Q: The target is a DUF2141 domain-containing protein: MKFSRNAVFLLVLLNSTLAIAENLTVKVVGISKAVGNVHIALYNDSSHFPKREGMLEKAIVPVRNQTVTWVFRNLSEGHYAVATYHDANGDHEFNQGFLGLPLEDYGFSMDATGFLSAPDFSDAAFTISGLDRTIIIDLDP

The starting minibinder is: NEFEKMYEEVLKQYKELLKKGKPSKRVREAHDKKLKELAKLAKTGADPEEYKKEMEEKYRIGQ

A: All structures and binding effects discussed here are predicted by computation, not measured in a laboratory.

Q: The first trial changes binder lysine 34 to tryptophan and glutamate 56 to leucine. What happens?

A: The pair is predicted to destabilize the complex. Trp34 keeps the lysine's contacts with target Leu99 and Leu101 and adds Leu116. However, Leu56 only grazes target Leu99, where the glutamate rested, and binder Leu38 and Lys52 lose that leucine. Either replacement could be responsible.

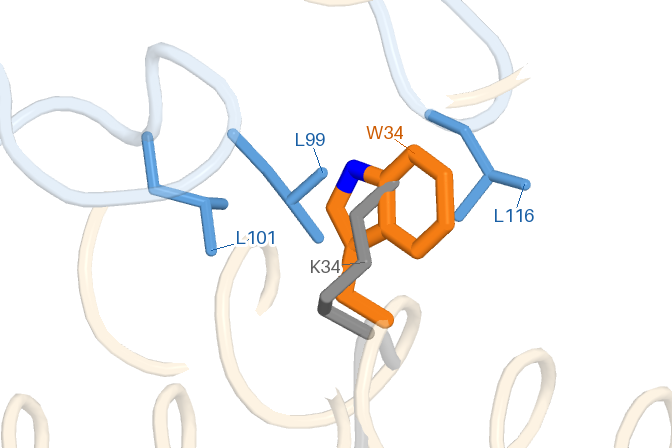
Lysine 34 to tryptophan beside target Leu99, Leu101 and Leu116, with the old side chain gray, the new one orange and target residues blue. In every panel, a dashed line is a polar contact in that particular model; the description keeps to bonds found in a majority of the models.

Q: What about glutamine 13 to methionine with isoleucine 61 to tyrosine?

A: This is also predicted to destabilize the complex relative to the start. Met13 reaches target Leu101 but cannot make the glutamine's hydrogen bond to the Phe98 backbone. Binder Ile61 nestles among target Tyr85, Phe94, Tyr106 and Phe108, whereas Tyr61 leaves them and merely brushes Pro50. That aromatic pocket may be too tight for tyrosine.

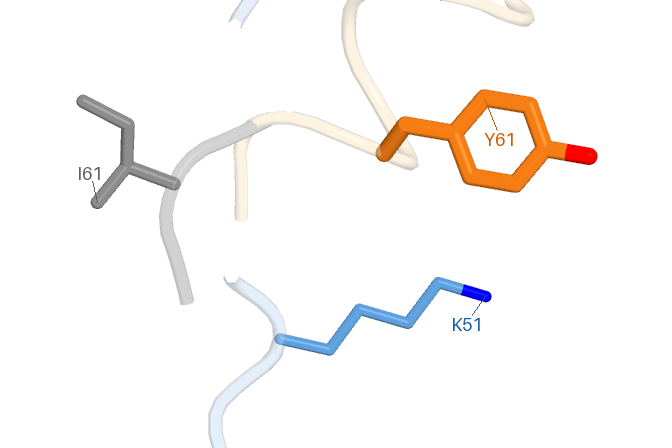
Isoleucine 61 to tyrosine near target Lys51, with the old binder overlaid on the new pose.

Q: And glutamate 9 to arginine?

A: Predicted stability is essentially unchanged, so the starting design remains the current lead. Both side chains lie against target Phe98 from the binder's first helix, suggesting that their long stems matter more than their charge.

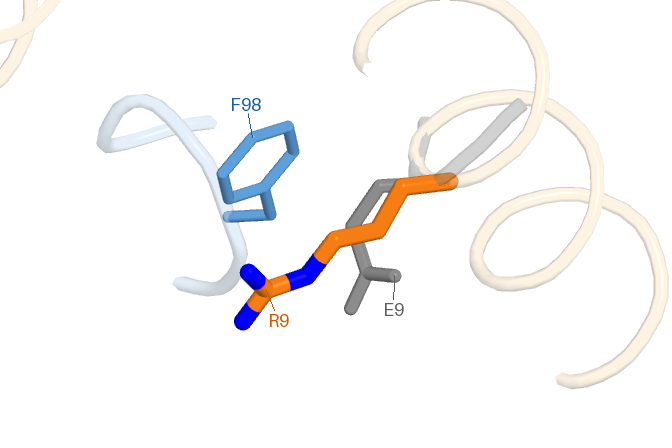
Glutamate 9 to arginine beside target Phe98.

Q: How do histidine 31 to arginine and lysine 52 to tryptophan fare?

A: Together they are predicted to destabilize the complex greatly. Arg31 retains target Leu101 and adds a hydrogen bond to the Pro102 backbone, while Trp52 touches target Phe98 as well as Leu99. Meanwhile, binder Gln13 loses target Leu103, and binder Ala30 loses Pro102. The larger side chains may gain their contacts at their neighbors' expense.

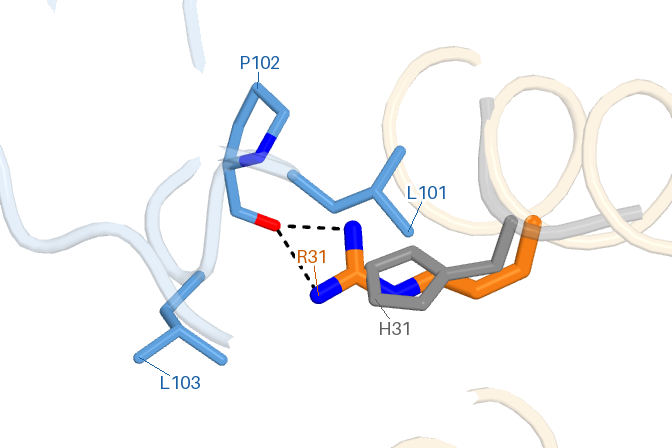
Histidine 31 to arginine with target Leu101, Pro102 and Leu103.

Q: What comes of methionine 6 to leucine plus glutamate 9 to valine?

A: A large destabilization is predicted. Both new residues still meet target Phe98, but Leu6 lacks the methionine's reach to Leu99. Farther along the first helix, binder Leu17 loses target Leu103. Shorter, branched side chains might seat this helix less well, though their separate effects are unknown.

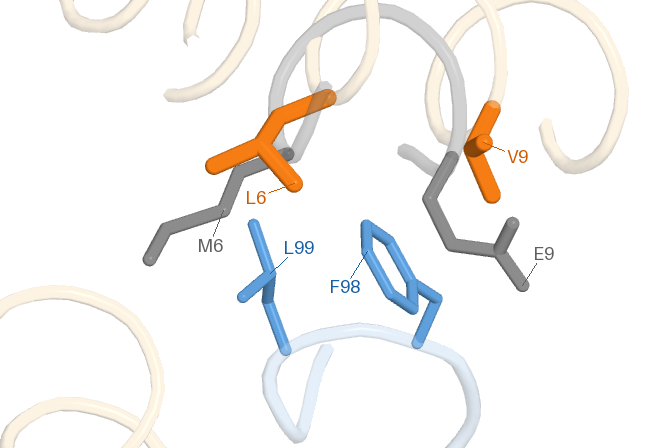
Methionine 6 to leucine and glutamate 9 to valine near target Phe98 and Leu99.

Q: What about histidine 31 to tryptophan with lysine 34 to arginine?

A: These replacements are predicted to stabilize the complex, and both enter the current lead. From the second helix, Trp31 keeps the histidine's contact with target Leu101, adds Leu103 and hydrogen-bonds to the Pro102 backbone. Arg34 lies along target Leu99 and Leu101 as lysine did, and also bonds to the Leu99 backbone. Each offers a nonpolar surface and a hydrogen-bond donor, which plausibly suits these leucines and the backbone oxygens beside them. Neither can take the credit alone.

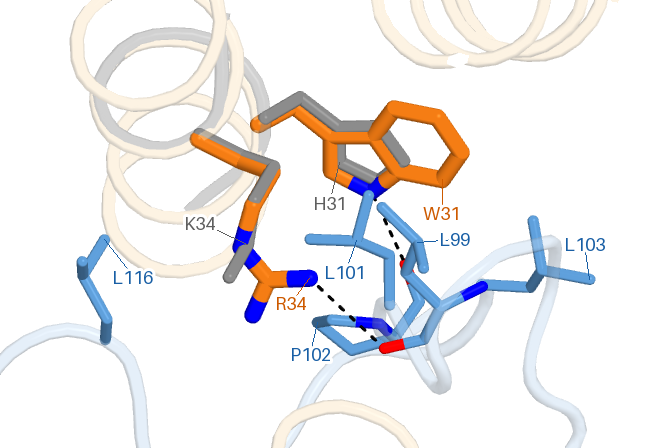
Histidine 31 to tryptophan and lysine 34 to arginine among target Leu99, Leu101, Pro102, Leu103 and Leu116.

Q: On that design, what do glutamate 9 to proline and glutamine 63 to lysine do?

A: They are predicted to destabilize the complex severely. Lys63 preserves the hydrogen bonds to the backbones of target Arg52 and Phe94 and adds a salt bridge with Glu93. Pro9 still touches target Phe98, but binder Met6 loses that ring and binder Val10 loses target Leu101. Proline lacks the backbone hydrogen that helices rely on, so distortion of the first helix is a plausible cause.

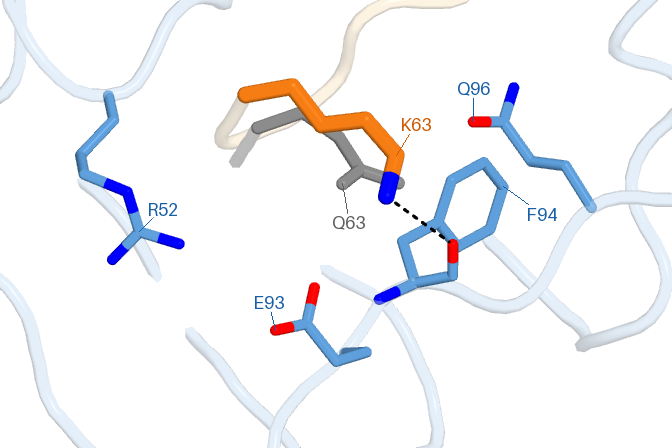
Glutamine 63 to lysine with target Arg52, Glu93, Phe94 and Gln96.

Q: And valine 10 to tyrosine alone?

A: The prediction is a strongly destabilized complex. Tyr10 keeps the valine's partners, target Phe98 and Leu101, and extends to Leu99, which binder Met55 then loses. The ring probably crowds a space that valine fills adequately.

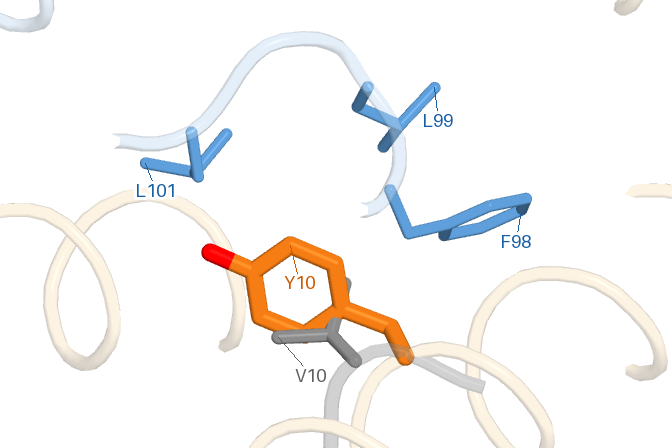
Valine 10 to tyrosine beside target Phe98, Leu99 and Leu101.

Q: How does arginine 34 to tyrosine compare with the current lead?

A: It is predicted to destabilize the complex sharply. Tyr34 holds target Leu99 and Leu101 and gains Leu116, but the hydrogen bond to the Leu99 backbone disappears. Along with the earlier trial containing Trp34, this suggests that a flexible, positive side chain fits here better than an aromatic one.

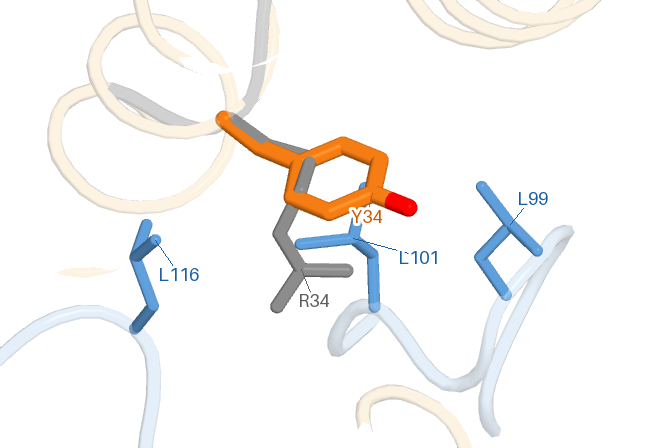
Arginine 34 to tyrosine with target Leu99, Leu101 and Leu116.

Q: What follows from lysine 52 to phenylalanine and glutamine 63 to tyrosine?

A: Destabilization is predicted. Phe52 touches target Phe98 and Leu99, just as the lysine does in the current lead. Tyr63 gives up hydrogen bonds to the backbones of target Arg52 and Phe94, bonds to Ala83 and Thr84 instead, and settles against Met55, Tyr85 and Phe94. Binder Lys58 also loses target Ser117 and Ala118, so rearranging the binder's tail may cost more than it returns.

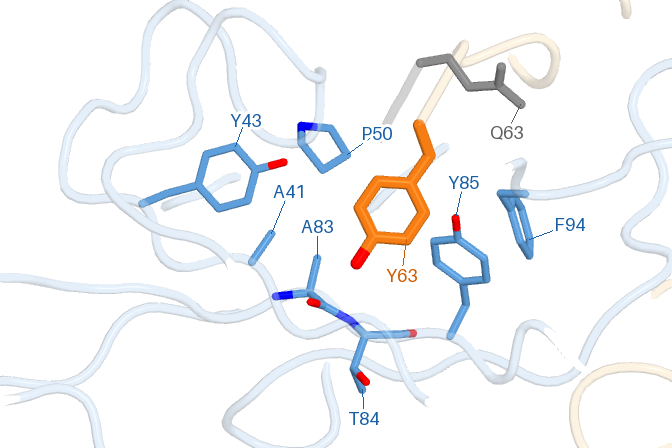
Glutamine 63 to tyrosine amid target Tyr43, Pro50, Ala83, Thr84, Tyr85 and Phe94.

Q: What about methionine 6 to leucine with lysine 25 to arginine?

A: This combination is predicted to destabilize the complex. Leu6 stays on target Phe98, and Arg25 keeps its backbone bond to target Asp140 while adding a bond to Pro141. Binder Leu38 and Met55, however, lose target Leu99. Both trials containing Leu6 are unfavorable, which casts suspicion on it without isolating it.

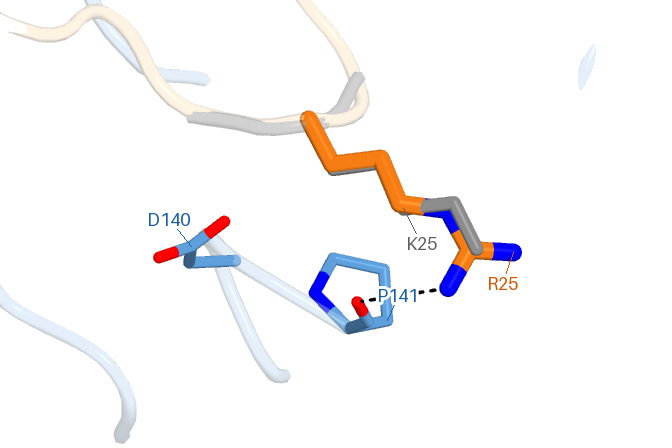
Lysine 25 to arginine beside target Asp140 and Pro141.

Q: Arginine 26 to lysine and glutamate 56 to aspartate both conserve charge. What is their effect?

A: They are expected to destabilize the complex. Lys26 remains against target Tyr106 and Pro141, but lacks the arginine's salt bridge with Asp111 and its hydrogen bond to the Asp138 backbone. The shorter Asp56 hardly reaches target Leu99. Charge alone seems insufficient: arginine's forked tip can serve several partners, and glutamate offers extra length.

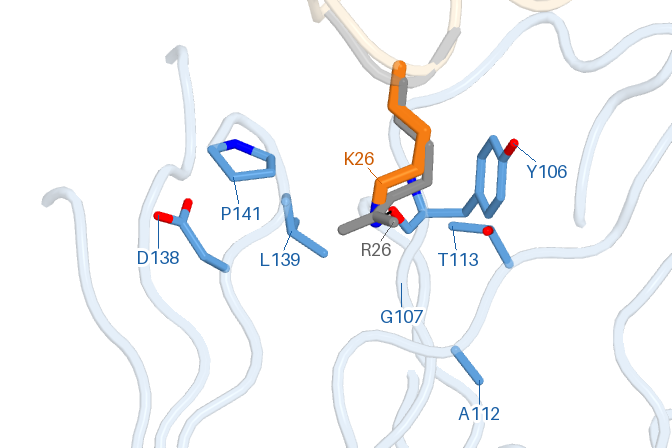
Arginine 26 to lysine near target Tyr106, Gly107, Asp138 and Pro141.

Q: And valine 10 to histidine together with tyrosine 59 to leucine?

A: The predicted destabilization is large. His10 meets the same target residues as valine, but puts a polar ring against nonpolar Phe98 and Leu101. Leu59 keeps target Pro102 and Tyr106 and gains Phe94, Phe108 and Ala118, while giving up Leu116 and the tyrosine's hydrogen bond to the Ser117 backbone. Either the ring at 10 or the missing hydroxyl at 59 could matter.

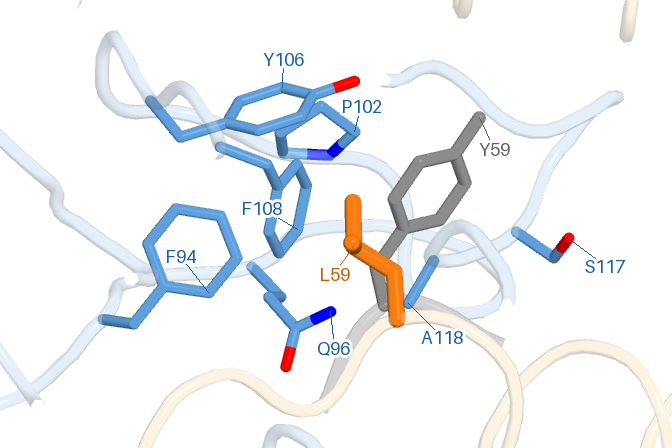
Tyrosine 59 to leucine among target Phe94, Pro102, Tyr106, Phe108, Ser117 and Ala118.

Q: What does lysine 58 to leucine do?

A: It leaves predicted stability about the same and is not kept. Either residue rests against target Ser117 and forms a backbone-to-backbone hydrogen bond with Ala118, which needs no particular side chain.

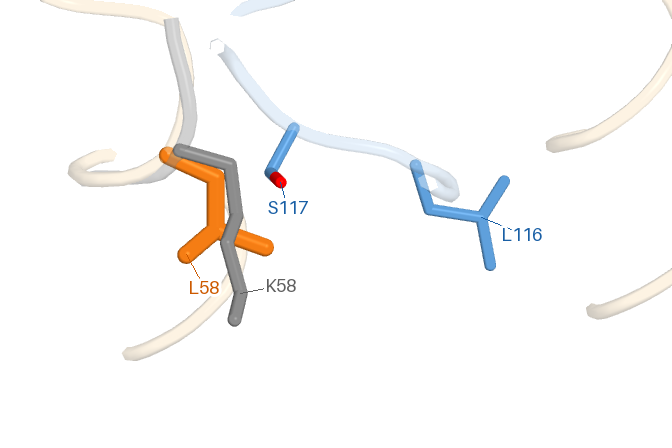
Lysine 58 to leucine beside target Leu116 and Ser117.

Q: And next door, glutamate 57 to phenylalanine?

A: No appreciable change is predicted, so the current lead stands. Glu57 only skims target Lys51, and Phe57 finds no lasting partner. The added nonpolar surface apparently has nothing to cover.

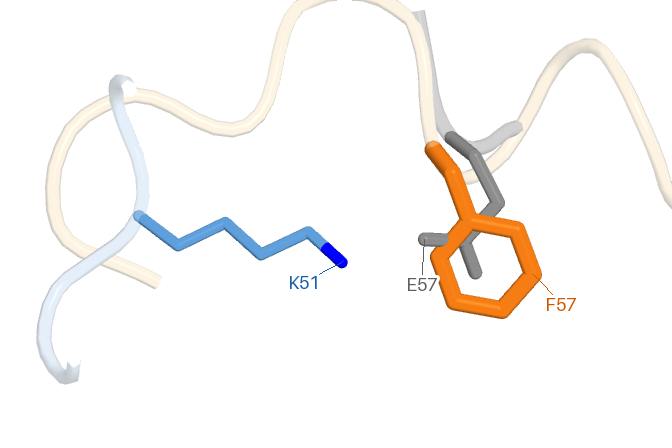
Glutamate 57 to phenylalanine near target Lys51.

Q: How about methionine 55 to phenylalanine, also in the third helix?

A: That replacement is predicted to destabilize the complex. Met55 sits against target Leu99, whereas Phe55 meets Leu116 instead, and binder Gln63 loses its bond to the target Phe94 backbone. A flexible chain may fit around Leu99 in a way that a rigid ring cannot.

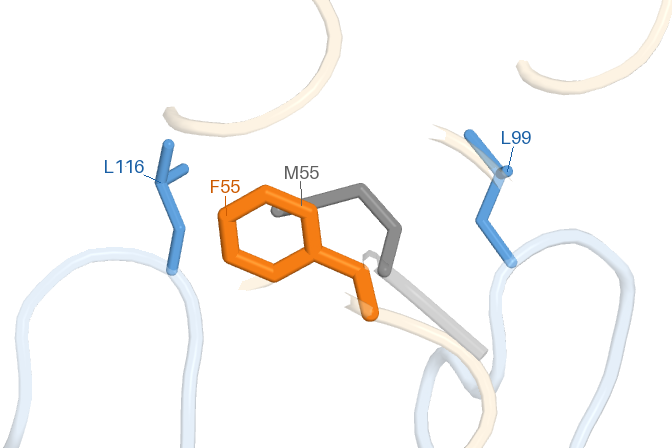
Methionine 55 to phenylalanine with target Leu99 and Leu116.

Q: What happens with tryptophan 31 to phenylalanine?

A: The complex is predicted to be destabilized. Phe31 retains target Leu101 but loses Leu103, and it has no donor for the Pro102 backbone. This single replacement supports a role for tryptophan itself, probably through its broad ring and its NH together, since Arg31 also bonds to Pro102 yet belongs to an unfavorable pair.

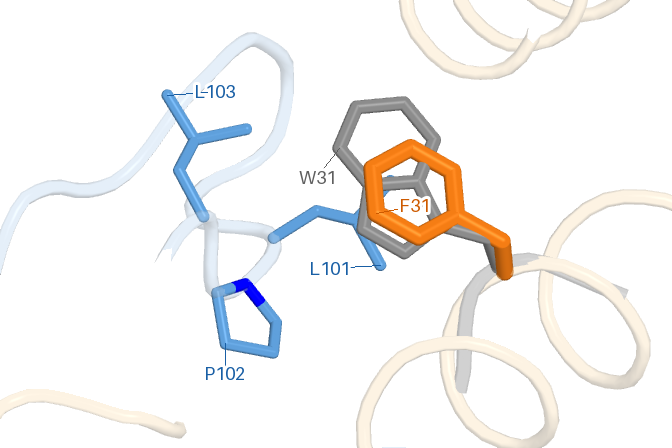
Tryptophan 31 to phenylalanine beside target Leu101, Pro102 and Leu103.

Q: What about leucine 17 to alanine with lysine 33 to tyrosine?

A: The pair is predicted to destabilize the complex. Tyr33 lies against target Phe115 and Leu116, where lysine only grazes Leu116, but little Ala17 nearly lets go of target Leu103. Binder Arg34 also loses its bond to target Leu99, and binder Glu37 loses Leu116. These losses may outweigh whatever the ring adds.

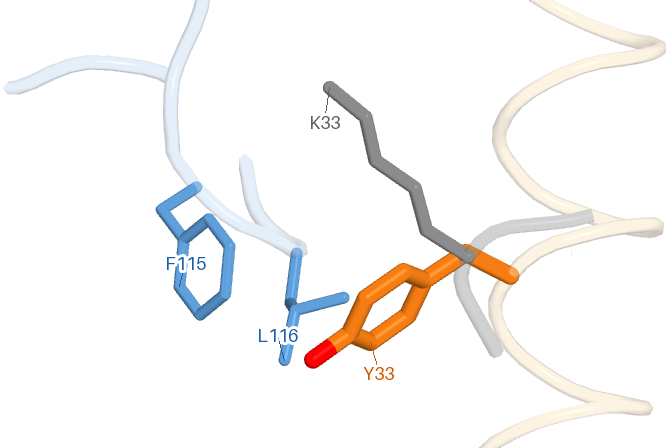
Lysine 33 to tyrosine with target Phe115 and Leu116.

Q: And lysine 33 to asparagine?

A: This is predicted to stabilize the complex, and it joins the current lead. Asn33 trades the lysine's faint touch on target Leu116 for contact with Phe115. Elsewhere, binder Lys58 gains a backbone hydrogen bond to target Ser117, and binder Tyr59 and Gln63 pick up target Ala118 and Phe94, respectively. A compact, neutral residue may let this region settle closer. Tyr33 also reaches Phe115, so that contact alone does not guarantee a gain.

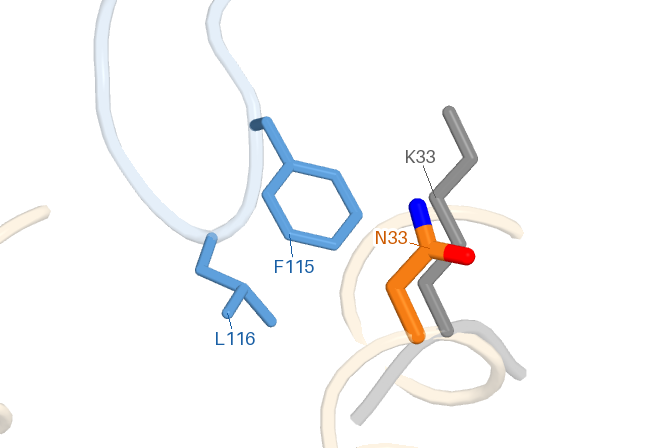
Lysine 33 to asparagine with target Phe115 and Leu116.

Q: Which design comes out best overall?

A: It carries histidine 31 to tryptophan, lysine 33 to asparagine and lysine 34 to arginine. Together they are predicted to stabilize the complex greatly relative to the start, with a confidently modelled interface. Its sequence is: NEFEKMYEEVLKQYKELLKKGKPSKRVREAWDNRLKELAKLAKTGADPEEYKKEMEEKYRIGQ

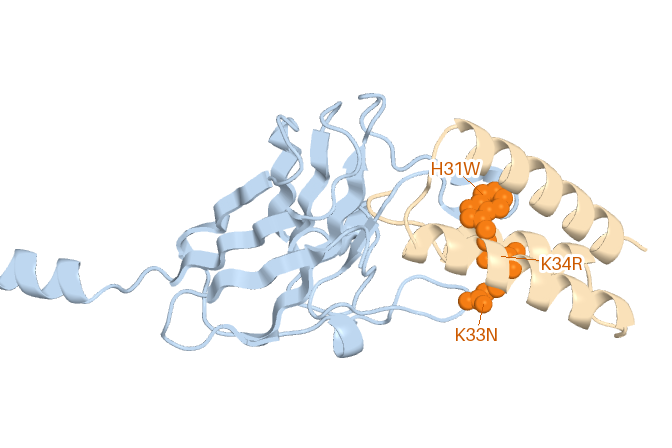
The whole final complex, with the target pale blue, the binder pale orange and side chains that differ from the start as orange spheres.

Q: What does this target want from a binder?

A: The predictions favor a close nonpolar fit around the target stretch from Phe98 to Leu103. On the binder, that means a small valine at 10, leucines at 17 and 38, flexible methionines at 6 and 55, and tryptophan at 31 to cover leucines while bonding to the backbone. They also favor compact asparagine at 33 and arginine at 34, although the arginine's hydrogen bond to target Leu99 is absent from the final model.

Beyond that stretch, the favored designs keep binder Arg26 paired with target Asp111, binder Tyr59 bonded to target Ser117, and binder Ile61 against target Phe94, Tyr106 and Phe108. Binder Gln63 holds the tail to the target backbone. Support for these, and for positions 6 and 17, comes from paired replacements and is less certain, while Leu38 is never varied.

Binder positions 9, 57 and 58 tolerate arginine, phenylalanine and leucine, respectively, without predicted benefit. The predictions disfavor aromatic rings at 10, 34 and 55, and probably proline in the first helix or tyrosine at 61. An added contact tends not to help when it displaces neighbors that already fit.